# Building an Antibody Interface Against an Immunity 53 Family Protein

The target was an immunity 53 family protein from Cytophagales, and the sequence shown may be a single domain of it. The binder was an antibody Fv, a paired heavy-chain and light-chain variable domain. Every structure and every change in binding described here was computed by a model; none was measured.

Target: MNDQDTKNINILQWLQEWYQSQCNGDWEHQYGISINTLDNLGWDLKIDIYNTELEGLEIDYQVVEVNENDWYGFKADRYKYEAFGDPTKLETLIKKFKEIVESISISE

Starting design: VH: EVKLVESGGDLVKPGGSLKLSCAASGFLFDIFDMSWVRQTPDKRLEWVATISADGSSTYYPDSVKGRFTISRDNAKNTLYLQIDSLKSEDTAIYFCARNLGTYAMAYWGQGTSVTVSS VL: DIVMTQSPATLSVTPGDRVSLSCRASQTVSDNLHWYQQKSHESPRLLIKFVTKLLSGIPSRFSGSGSGSDFTLSINSVEPEDVGVYYCQNYDDNIYTFGGGTKLEIK

The predicted pose of the binder on its target:
Amino acid sequence: MNDQDTKNINILQWLQEWYQSQCNGDWEHQYGISINTLDNLGWDLKIDIYNTELEGLEIDYQVVEVNENDWYGFKADRYKYEAFGDPTKLETLIKKFKEIVESISISE
Amino acid sequence: EVKLVESGGDLVKPGGSLKLSCAASGFLFDIFDMSWVRQTPDKRLEWVATISADGSSTYYPDSVKGRFTISRDNAKNTLYLQIDSLKSEDTAIYFCARNLGTYAMAYWGQGTSVTVSS
Amino acid sequence: DIVMTQSPATLSVTPGDRVSLSCRASQTVSDNLHWYQQKSHESPRLLIKFVTKLLSGIPSRFSGSGSGSDFTLSINSVEPEDVGVYYCQNYDDNIYTFGGGTKLEIK
């Protein structure tokens, strides 16, 4: 853990704000965010990106694995971001989505 | 902020070679496909190469296949284009681009100029 | 081998005009059809993705429509800063094909 993670105390608030920014009277009635637990222990985070600025991501499944108890992975296609991780990784999965959003969000 | 800075453009003779570079910053370089697109003097745009995020797949139009080689160094956040057997029709401004998935070029650099003249 | 044909080659307009720029594919294509704008002395920028979807920061006067082989970029009230060249681009099976461009200029 490095000291620059102090901003991460607001990651849930960040996700809430991202969700709000997609709500336009239309998107929120068909699309959204789901967080589920996995049968084999862990998290499944799914975020719809269709009709958002992120539509058209294509990220092949990538895994960050230290060992069988310390891992997460993520992928995206045109329509959704999906990420998976061990029971300790829910915050990490959301942080990865935020990093991707920030990589896409060009100020001009 | 996202930056793509191309370099290596030059005046070269037909049959020569060049290696173009594109320094990337401000985004997660290793999750995006990257492309080179050139603009010829008549202002037409032509795609010339694409490489997958992990570097495992490369794609070229028939017009440059066998002469152009795209590569990337994800540790250095740098994209490359090796151009061999240069022809006069390769004269163009060469743009580095970060792809929108596999589909399009979402963000473009400022370009580097290649002139092939005898 | 898909060819993208744009017309007209040059379009001269008065500010406030409603304009339409045509992009025609040589065969039926999917919604992987995108539009770029290039202003003088600048790089192209992605304007519209997937036929109709404006990128963030693009003015709402721009819109895209079409399907099959015929696609249109519309500007409902042209402004002087819209001067430039507009390109369509199709993606199909790892091949990217640009149209020849339409130059938009002010009379």
């Amino acid at each position: 853990m490095n000291d620059q993670d102090t901003k991460n105390i607001n990651i849930l608030q960040w996700l809430q704000e991202w969700y709000q920014s997609q709500c336009n009277g239309d998107w929120e009635h068909q699309y959204g965010i789901s967080i589920n637990t996995l049968d084999n222990l862990g998290w499944d985070l799914k975020i719809d990106i269709y009709n958002t600025e992120l539509e058209g991501l294509e990220i092949d499944y990538q895994v960050v694995e230290v060992n069988e108890n310390d891992w997460y992975g993520f992928k995206a296609d045109r329509y959704k971001y999906e990420a998976f991780g061990d029971p300790t990784k829910l915050e990490t999965l959301i942080k990865k989505f935020k990093e991707i959003v920030e990589s896409i969000s060009i100020s001009e | 902020e996202v930056k793509l800075v191309e370099s290596g453009g030059d005046l070269v003779k037909p049959g020569g070679s060049l290696k173009l570079s594109c320094a990337a910053s401000g985004f997660l370089f290793d999750i995006f496909d990257m492309s080179w697109v050139r603009q010829t003097p008549d202002k037409r745009l032509e795609w010339v190469a694409t490489i997958s995020a992990d570097g495992s797949s490369t794609y070229y139009p028939d017009s440059v296949k066998g002469r152009f080689t795209i590569s990337r160094d994800n540790a250095k956040n740098t994209l490359y284009l090796q151009i061999d057997s240069l022809k006069s029709e390769d004269t163009a401004i060469y743009f580095c681009a970060r792809n929108l998935g596999t589909y399009a070029m979402a963000y473009w650099g400022q370009g580097t100029s290649v002139t092939v003249s005898s | 081998d898909i060819v993208m044909t744009q017309s007209p080659a040059t379009l001269s307009v008065t500010p406030g005009d409603r304009v339409s720029l045509s992009c025609r594919a040589s065969q039926t294509v999917s919604d992987n059809l995108h539009w770029y704008q290039q202003k003088s002395h600048e790089s192209p920028r992605l304007l519209i993705k997937f036929v109709t979807k404006l990128l963030s920061g693009i003015p709402s006067r721009f819109s895209g429509s079409g399907s099959g082989s015929d696609f249109t970029l519309s500007i409902n009230s042209v402004e002087p800063e819209d001067v430039g060249v507009y390109y369509c681009q199709n993606y199909d099976d790892n091949i990217y094909t640009f149209g020849g461009g339409t130059k938009l200029e002010i009379k």

Residues are numbered sequentially along each chain as shown, not by an antibody numbering scheme.

The target's site joined two surfaces. One was the loop from Tyr50 to Ile59, rich in glutamate, with Arg78 close by. The other was the helix carrying Glu99, Ile100, Ser103 and Ile104, together with the tail just after it. In the starting design, heavy-chain CDR-H1 lay mainly against the helix, CDR-H3 reached both surfaces, and the light chain held the loop and Arg78 through Asp31, Lys49, Phe50, Lys53 and Ser56. This design was the first template.

## 1. Heavy-chain Asp33Ile/Ala106Asn

The first trial paired a mutation in CDR-H1 with one in CDR-H3. For the Asp33Ile/Ala106Asn variant, the interface with the target was predicted to bind far worse, so the template stayed. Neither original residue had a steady contact with the target, and the variant could not be placed reliably in the model. Exchanging a charged side chain for a greasy one at position 33 may have disturbed the loop itself, but the contacts do not settle it.

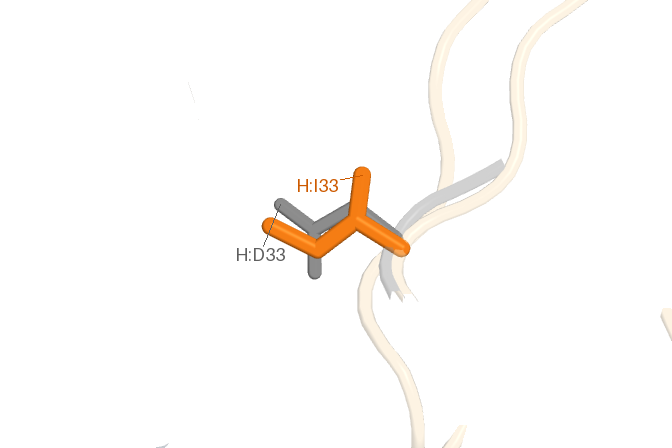
Heavy-chain Asp33Ile laid onto the earlier design's pose, with the old side chain in gray and the new one in orange; no target residue, which would be blue, is close enough to be drawn. Dashes in these pictures mark polar contacts in a single prediction; the text follows the consensus of the predictions, so the two can differ.

## 2. Heavy-chain Ile31Val/Tyr103Arg

This trial changed one residue in CDR-H1 and one in CDR-H3. On the matter of Ile31Val/Tyr103Arg, predicted binding suffered badly, and the template was kept. Ile31 had packed against the target's Ile59, Phe74 and Ile100, while Tyr103 had packed on Gly56 and Glu58 and hydrogen-bonded to Glu58. The variant's own contacts could not be modelled with confidence. A plausible inference is that arginine, though opposite in charge to Glu58, did not replace the aromatic surface of tyrosine.

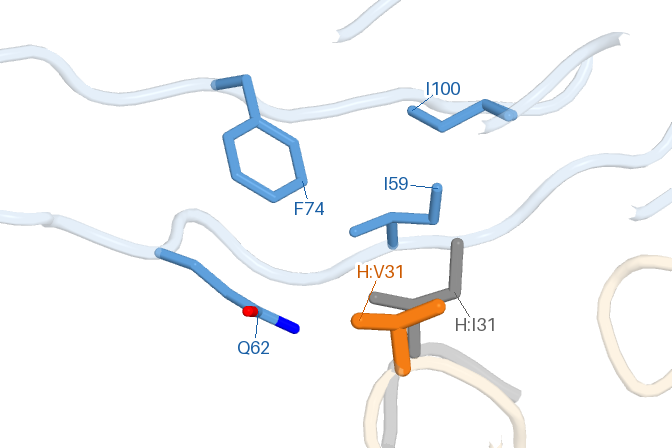
Heavy-chain Ile31Val laid onto the earlier design's pose, near target residues Ile59, Gln62, Phe74 and Ile100.

## 3. Heavy-chain Leu100His/Gly101Gln

Two neighbors in CDR-H3 were replaced together. Seemingly, the Leu100His/Gly101Gln variant's predicted affinity for the target was far lower than that of the template, which remained in place. Leu100 had packed on the target's Gly56, and Gly101 had paired with the same residue, backbone to backbone. No dependable pose emerged for the variant. Glutamine's added bulk may have been hard to fit where glycine had sat so close to the target, though histidine may share the blame.

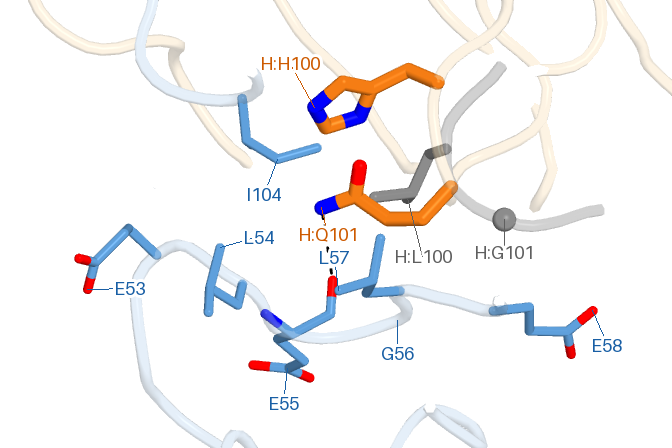
Heavy-chain Gly101Gln and Leu100His near target residues Glu53, Leu54, Glu55, Gly56, Leu57, Glu58 and Ile104.

## 4. Heavy-chain Phe32Leu/Ala106Asp

This trial joined a CDR-H1 mutation to one in CDR-H3. Phe32Leu/Ala106Asp was, by prediction, probably a better binder, and it became the new template. Leu32 kept its packing on the target's Ile104 but gave up that on Ser103, which neighboring Leu28 now contacted. Asp106 packed on Ile106, where alanine had made no steady contact. Arg98 added packing on Ile104 and a side-chain hydrogen bond to that residue's backbone. The smaller leucine may have let the helix settle closer, but the two mutations were not separated.

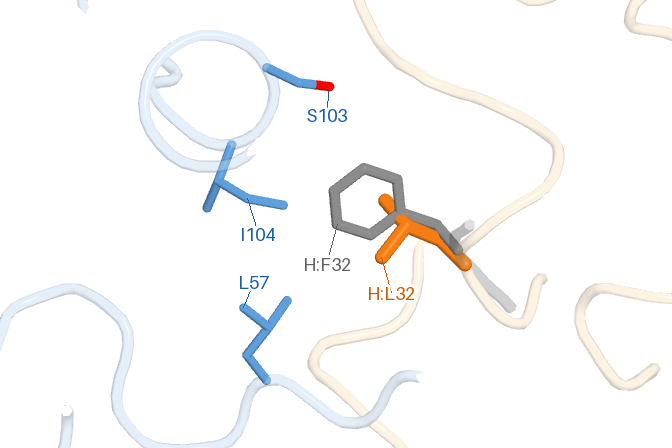
Heavy-chain Phe32Leu near target residues Leu57, Ser103 and Ile104.

## 5. Heavy-chain Thr102Val/Asp106Gly

Both mutations fell in CDR-H3, one of them at the newly introduced Asp106. Once Thr102Val/Asp106Gly was introduced, the predicted interaction between binder and target weakened, and the template stood. Residue 102 only grazed the target's Glu58 before and after. Gly106, lacking a side chain, no longer reached Ile106, which probably contributed. Elsewhere, Phe27 lost its packing on Ser103, and Arg98 lost both its contacts with Ile104.

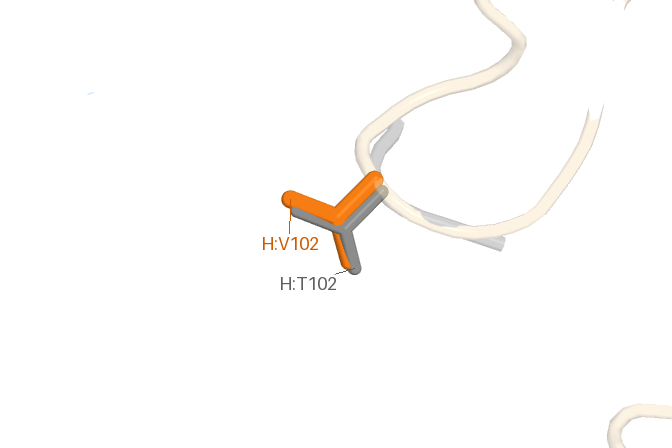
Heavy-chain Thr102Val, with no target residue close enough to be drawn.

## 6. Light-chain Tyr91Arg/Asp93Gly

Attention moved to CDR-L3, where two residues were changed. Predicted binding after Tyr91Arg/Asp93Gly was stronger, and the variant became the template. Neither position had a steady contact with the target, before or after. The visible gain was at heavy-chain Thr102, which now packed on Glu58 and hydrogen-bonded to it through both backbone and side chain. The pair made the light chain more positive, which may suit a glutamate-rich surface, but the contacts do not show how the effect arose.

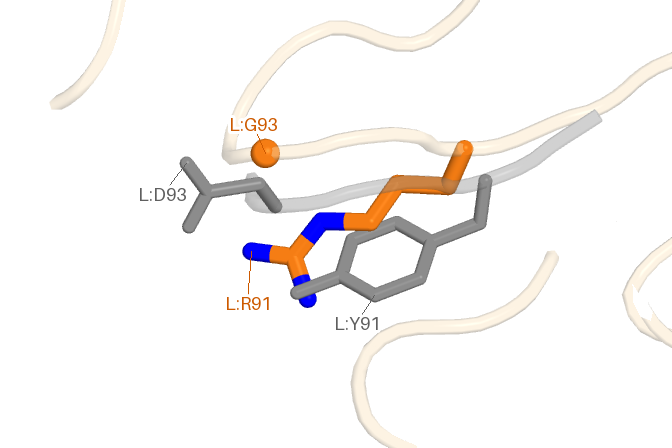
Light-chain Tyr91Arg and Asp93Gly, with no target residue close enough to be drawn.

## 7. Heavy-chain Thr102Gly/light-chain Leu55Ala

One mutation in CDR-H3 was combined with one in CDR-L2. For the Thr102Gly/Leu55Ala variant, the interface with the target was predicted to bind worse, and the template was retained. Thr102 had packed on and hydrogen-bonded to the target's Glu58; Gly102 made no steady contact. Losing that polar side chain is the likeliest reason, since light-chain Leu55 had not touched the target. New packing of Leu100 on Ile104 evidently did not compensate.

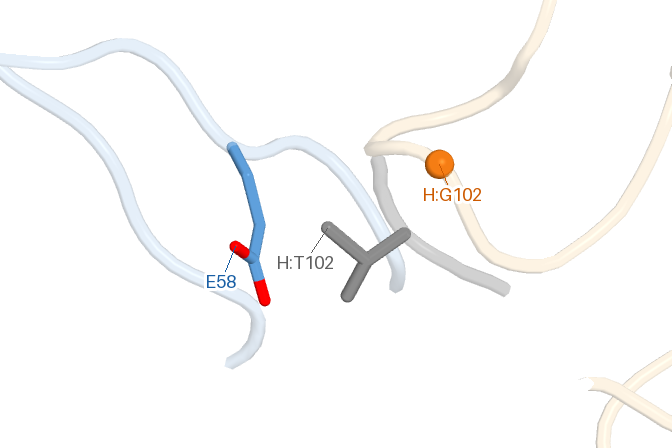
Heavy-chain Thr102Gly near target residue Glu58.

## 8. Heavy-chain Phe27Tyr/Asp106Gln

This trial altered the start of CDR-H1 and the far part of CDR-H3. On the matter of Phe27Tyr/Asp106Gln, predicted binding suffered, leaving the template as it was. Tyr27 packed on the target's Ser103 just as Phe27 had. Asp106, by then only lightly touching Ile104 and Ile106, gave way to a glutamine that brushed Ile104 alone. Such small differences do not explain the result; the loss of a negative charge at 106 is one possibility.

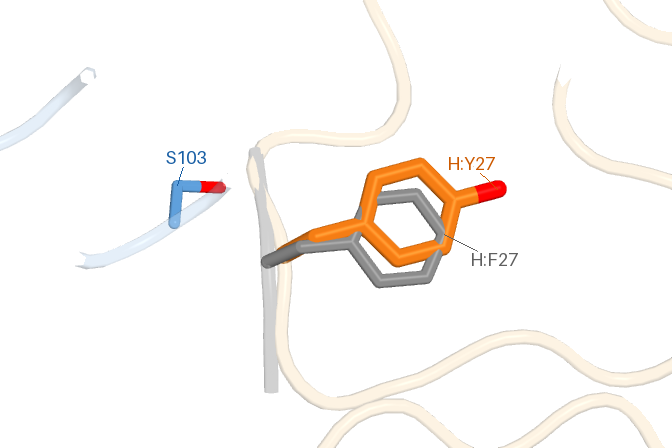
Heavy-chain Phe27Tyr near target residue Ser103.

## 9. Heavy-chain Leu28Ser/Tyr107Gln

Here a CDR-H1 leucine and a CDR-H3 tyrosine both became smaller polar residues. Seemingly, the Leu28Ser/Tyr107Gln variant's predicted affinity was far lower than the template's, and the template held. Ser28 gained side-chain hydrogen bonds to the target's Glu99 and Ser103 and kept the backbone one to Ser103, but the packing on Glu99, Ile100 and Ser103 was gone. Gln107 only skimmed Ile106, where Tyr107 had packed. The likely lesson is that polar contacts did not repay the lost hydrophobic and aromatic surface.

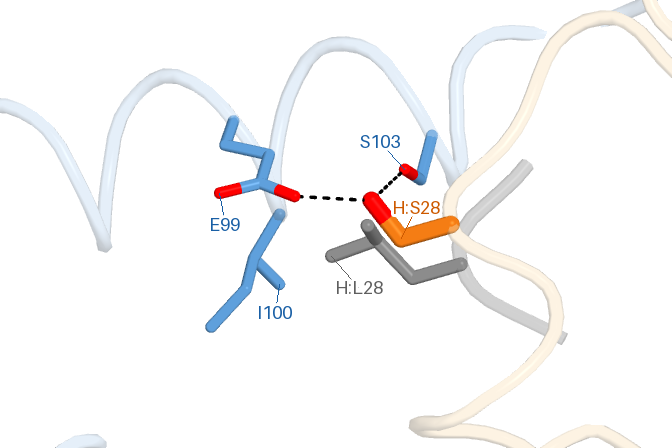
Heavy-chain Leu28Ser near target residues Glu99, Ile100 and Ser103.

## 10. Heavy-chain Gly101Asn/light-chain Phe50Trp

This trial enlarged a residue in CDR-H3 and another in CDR-L2. Gly101Asn/Phe50Trp was, by prediction, probably a much worse binder, and the template did not change. Gly101 had paired backbone to backbone with the target's Gly56, while light-chain Phe50 had packed on Glu55, Gly56 and Arg78. The model gave no trustworthy placement for the variant. Both new side chains were bulkier, so crowding around Gly56 is a reasonable guess.

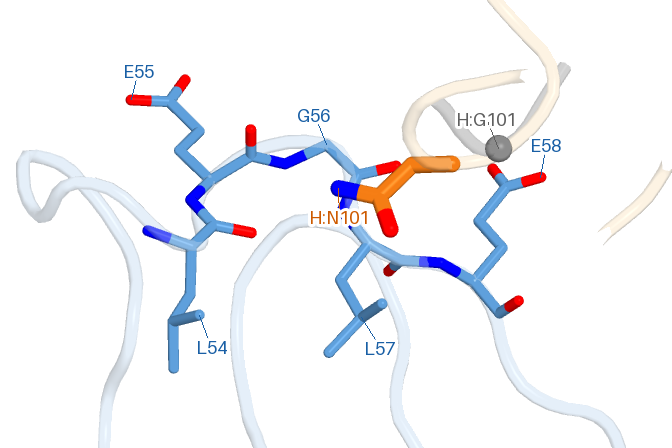
Heavy-chain Gly101Asn laid onto the earlier design's pose, near target residues Leu54, Glu55, Gly56, Leu57 and Glu58.

## 11. Heavy-chain Leu100Met/Ala104Phe

Two CDR-H3 residues were exchanged for larger hydrophobic ones. Once Leu100Met/Ala104Phe was introduced, the predicted interaction between binder and target strengthened, and this variant became the template. Leu100 had packed on the target's Gly56 alone; Met100 also covered Leu54, Leu57 and Ile104. Phe104 packed on Gly56, where alanine had made no steady contact. Light-chain Lys49 gained a hydrogen bond to the backbone of Thr52. Greater hydrophobic coverage probably helped, though the two shares cannot be divided.

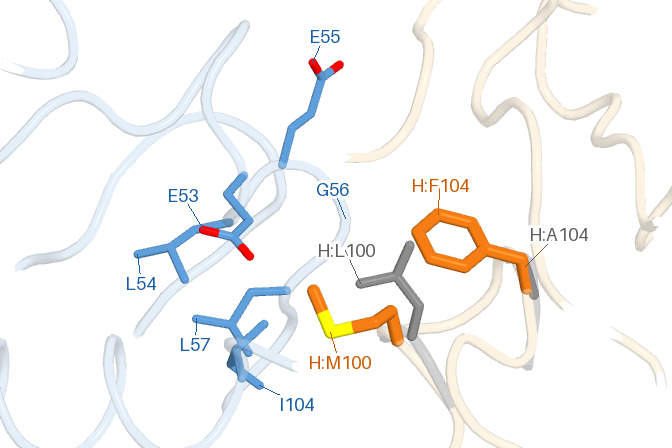
Heavy-chain Leu100Met and Ala104Phe near target residues Glu53, Leu54, Glu55, Gly56, Leu57 and Ile104.

## 12. Heavy-chain Phe27Leu/light-chain Phe50Gln

An aromatic residue was removed from each chain, in CDR-H1 and CDR-L2. Predicted binding after Phe27Leu/Phe50Gln was far weaker, so the template was unchanged. Leu27 merely grazed the target's Ser103, and Gln50 merely grazed Glu55, abandoning Gly56 and Arg78. Other losses were Leu28's backbone hydrogen bond to Ser103, Arg98's bond to the backbone of Ile104, and Met100's packing on Gly56. The missing aromatic surface probably mattered, in proportions the trial cannot reveal.

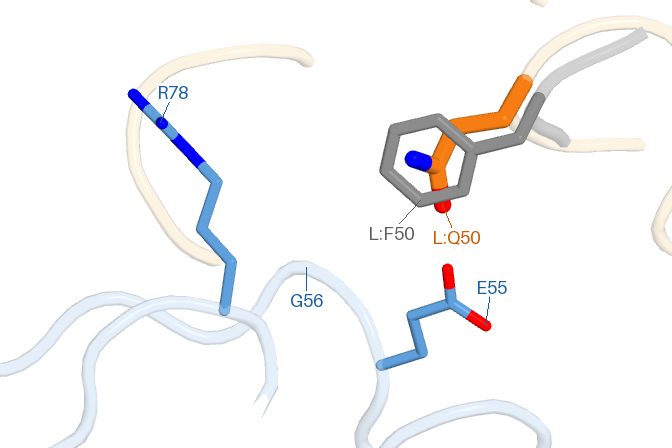
Light-chain Phe50Gln near target residues Glu55, Gly56 and Arg78.

## 13. Heavy-chain Asp30Leu/Leu32Phe

Both mutations lay in CDR-H1, and the second restored the starting residue at position 32. For the Asp30Leu/Leu32Phe variant, the interface with the target was predicted to bind far worse, and the template persisted. Asp30 had only brushed the target's Gln62, while Leu32 had packed on Ile104. The variant could not be positioned with confidence. Replacing a charged residue with a hydrophobic one beside polar Gln62 may have been unfavorable, but the effect of Phe32 was not isolated.

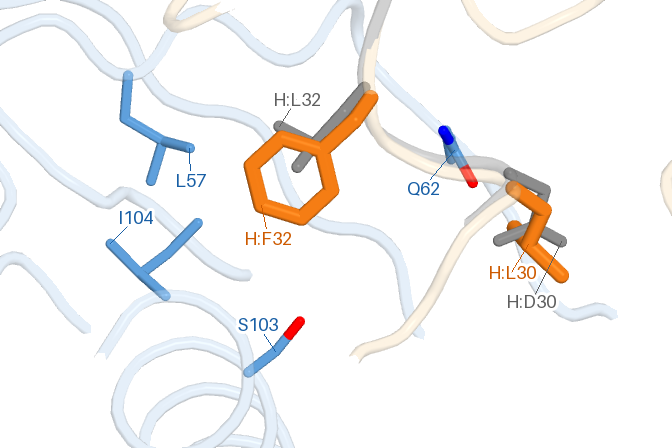
Heavy-chain Leu32Phe and Asp30Leu laid onto the earlier design's pose, near target residues Leu57, Gln62, Ser103 and Ile104.

## 14. Heavy-chain Phe27Leu/Ile31Pro

Phe27Leu was tried again, now with a second CDR-H1 mutation. On the matter of Phe27Leu/Ile31Pro, predicted binding suffered, and the template was kept. Pro31 still packed on the target's Ile59, but Leu27 again only skimmed Ser103. Leu28 lost its packing on Glu99 and Ser103, and Leu32 lost Ile104. A new hydrogen bond from Arg98 to Ser103 was apparently not enough. The smaller, non-aromatic Leu27 may have loosened this edge of the interface.

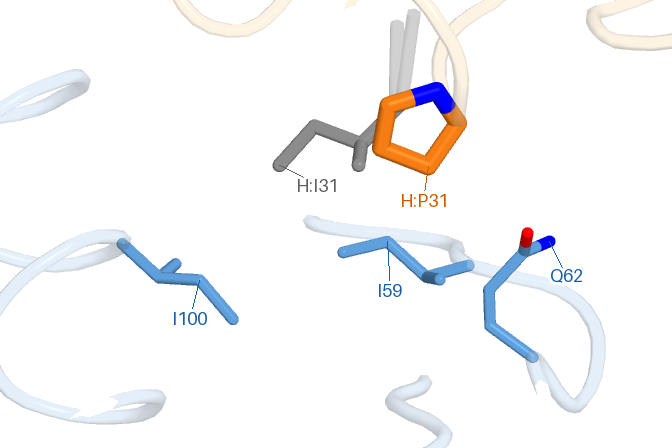
Heavy-chain Ile31Pro near target residues Ile59, Gln62 and Ile100.

## 15. Heavy-chain Leu28Asp/Arg98Ser

This trial put an acid into CDR-H1 and removed a base from CDR-H3. Seemingly, the Leu28Asp/Arg98Ser variant's predicted affinity was far lower than the template's, which stayed. Asp28 lost its predecessor's packing and backbone hydrogen bond and sat near the like-charged Glu99 of the target. Ser98 made no steady contact, where Arg98 had held the backbone of Ser103 and Ile104. Tyr107 and Met100 formed some new contacts, but Leu32 lost Ile104 and Thr102 lost its hydrogen bonds to Glu58. Charge repulsion at Glu99 probably contributed.

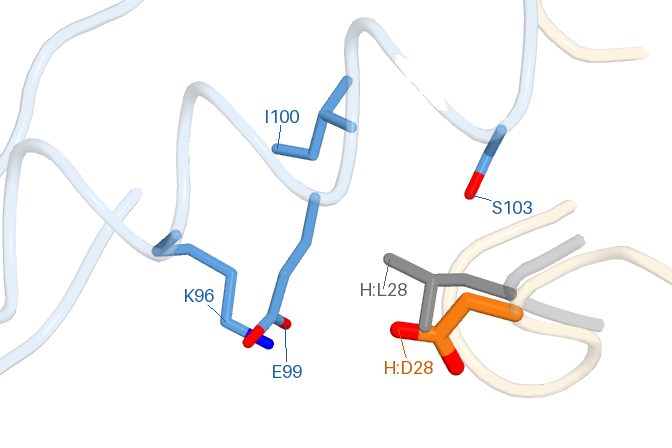
Heavy-chain Leu28Asp near target residues Lys96, Glu99, Ile100 and Ser103.

## 16. Heavy-chain Thr102Asn/light-chain Lys53Asn

Asparagine was introduced in both CDR-H3 and CDR-L2. Thr102Asn/Lys53Asn was, by prediction, probably a much worse binder, and the template remained. Asn102 kept a side-chain hydrogen bond to the target's Glu58 but lost the backbone one and the packing. Light-chain Asn53 hydrogen-bonded to Glu55, yet the salt bridge to that residue and the bond to Asn51 were gone. Losing lysine's positive charge probably cost more than the relief of its closeness to Arg78 returned.

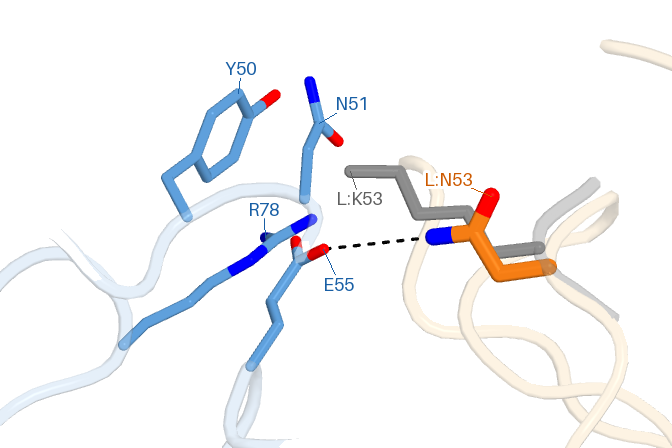
Light-chain Lys53Asn near target residues Tyr50, Asn51, Glu55 and Arg78.

## 17. Heavy-chain Gly101Val/Thr102Asp

Two adjacent CDR-H3 residues were changed. Once Gly101Val/Thr102Asp was introduced, the predicted interaction between binder and target weakened greatly, and the template was not replaced. Val101 packed on the target's Glu58 but lost the backbone pairing with Gly56. Asp102 lay close to Glu58 with the same charge, a likely source of repulsion. Tyr103 also lost its hydrogen bond to Glu58, Met100 its packing on Leu54, and light-chain Lys49 its bond to the backbone of Thr52.

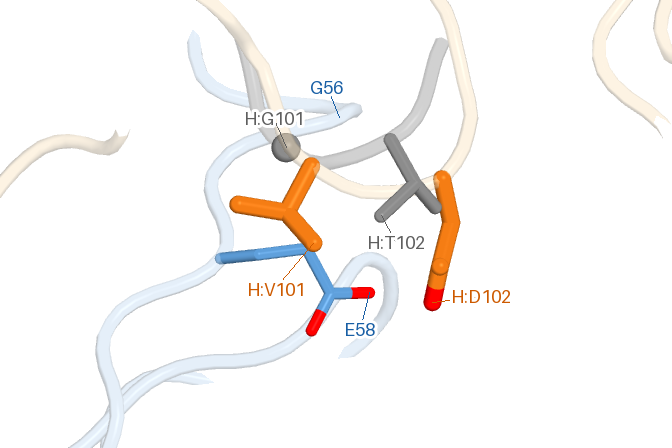
Heavy-chain Gly101Val and Thr102Asp near target residues Gly56 and Glu58.

## The resulting design

The best design was the template set by Leu100Met/Ala104Phe. It also carried heavy-chain Phe32Leu/Ala106Asp and light-chain Tyr91Arg/Asp93Gly, and was predicted to bind far better than the starting design.

Final design: VH: EVKLVESGGDLVKPGGSLKLSCAASGFLFDILDMSWVRQTPDKRLEWVATISADGSSTYYPDSVKGRFTISRDNAKNTLYLQIDSLKSEDTAIYFCARNMGTYFMDYWGQGTSVTVSS VL: DIVMTQSPATLSVTPGDRVSLSCRASQTVSDNLHWYQQKSHESPRLLIKFVTKLLSGIPSRFSGSGSGSDFTLSINSVEPEDVGVYYCQNRDGNIYTFGGGTKLEIK

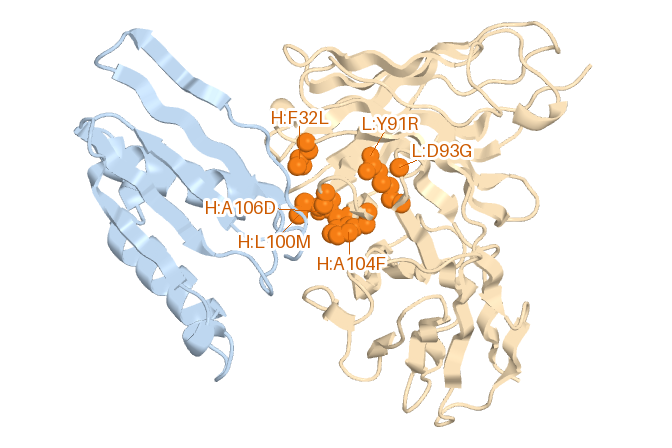
The whole final complex, with the target in pale blue, the binder in pale orange, and the side chains that differ from the start as orange spheres.

## What this target wants from a binder

The predictions favored a hydrophobic CDR-H1 against the target's helix. Leu28 suited Glu99, Ile100 and Ser103 better than serine or aspartate did, and Phe27 kept a contact that leucine twice lost. Ile31 was part of the template throughout, with valine and proline both appearing in weaker pairs. Leu32 arrived in a favorable pair, but its own share is unknown.

In CDR-H3, the model favored Arg98 for the helix backbone, Met100 and Phe104 for hydrophobic cover around Gly56, and tyrosine at 103 and 107. Position 101 seemed to want glycine: glutamine, asparagine and valine all appeared in much weaker pairs. Thr102 suited Glu58, and valine, glycine, asparagine and aspartate all came with losses. Asp106 was favored over glycine and glutamine, again only in combinations.

On the light chain, the predictions favored aromatic Phe50 beside Gly56 and Arg78, and positive Lys53 beside Glu55. Lys49 and Asp31, which met the loop backbone and Arg78, were never varied. The benefit of the CDR-L3 pair remains unexplained.

The predictions advise against acids near Glu58 or Glu99, bulk at position 101, and trading packed hydrophobic or aromatic surface for polar groups. Because every trial joined two mutations, these preferences are best treated as hypotheses to be tested one mutation at a time.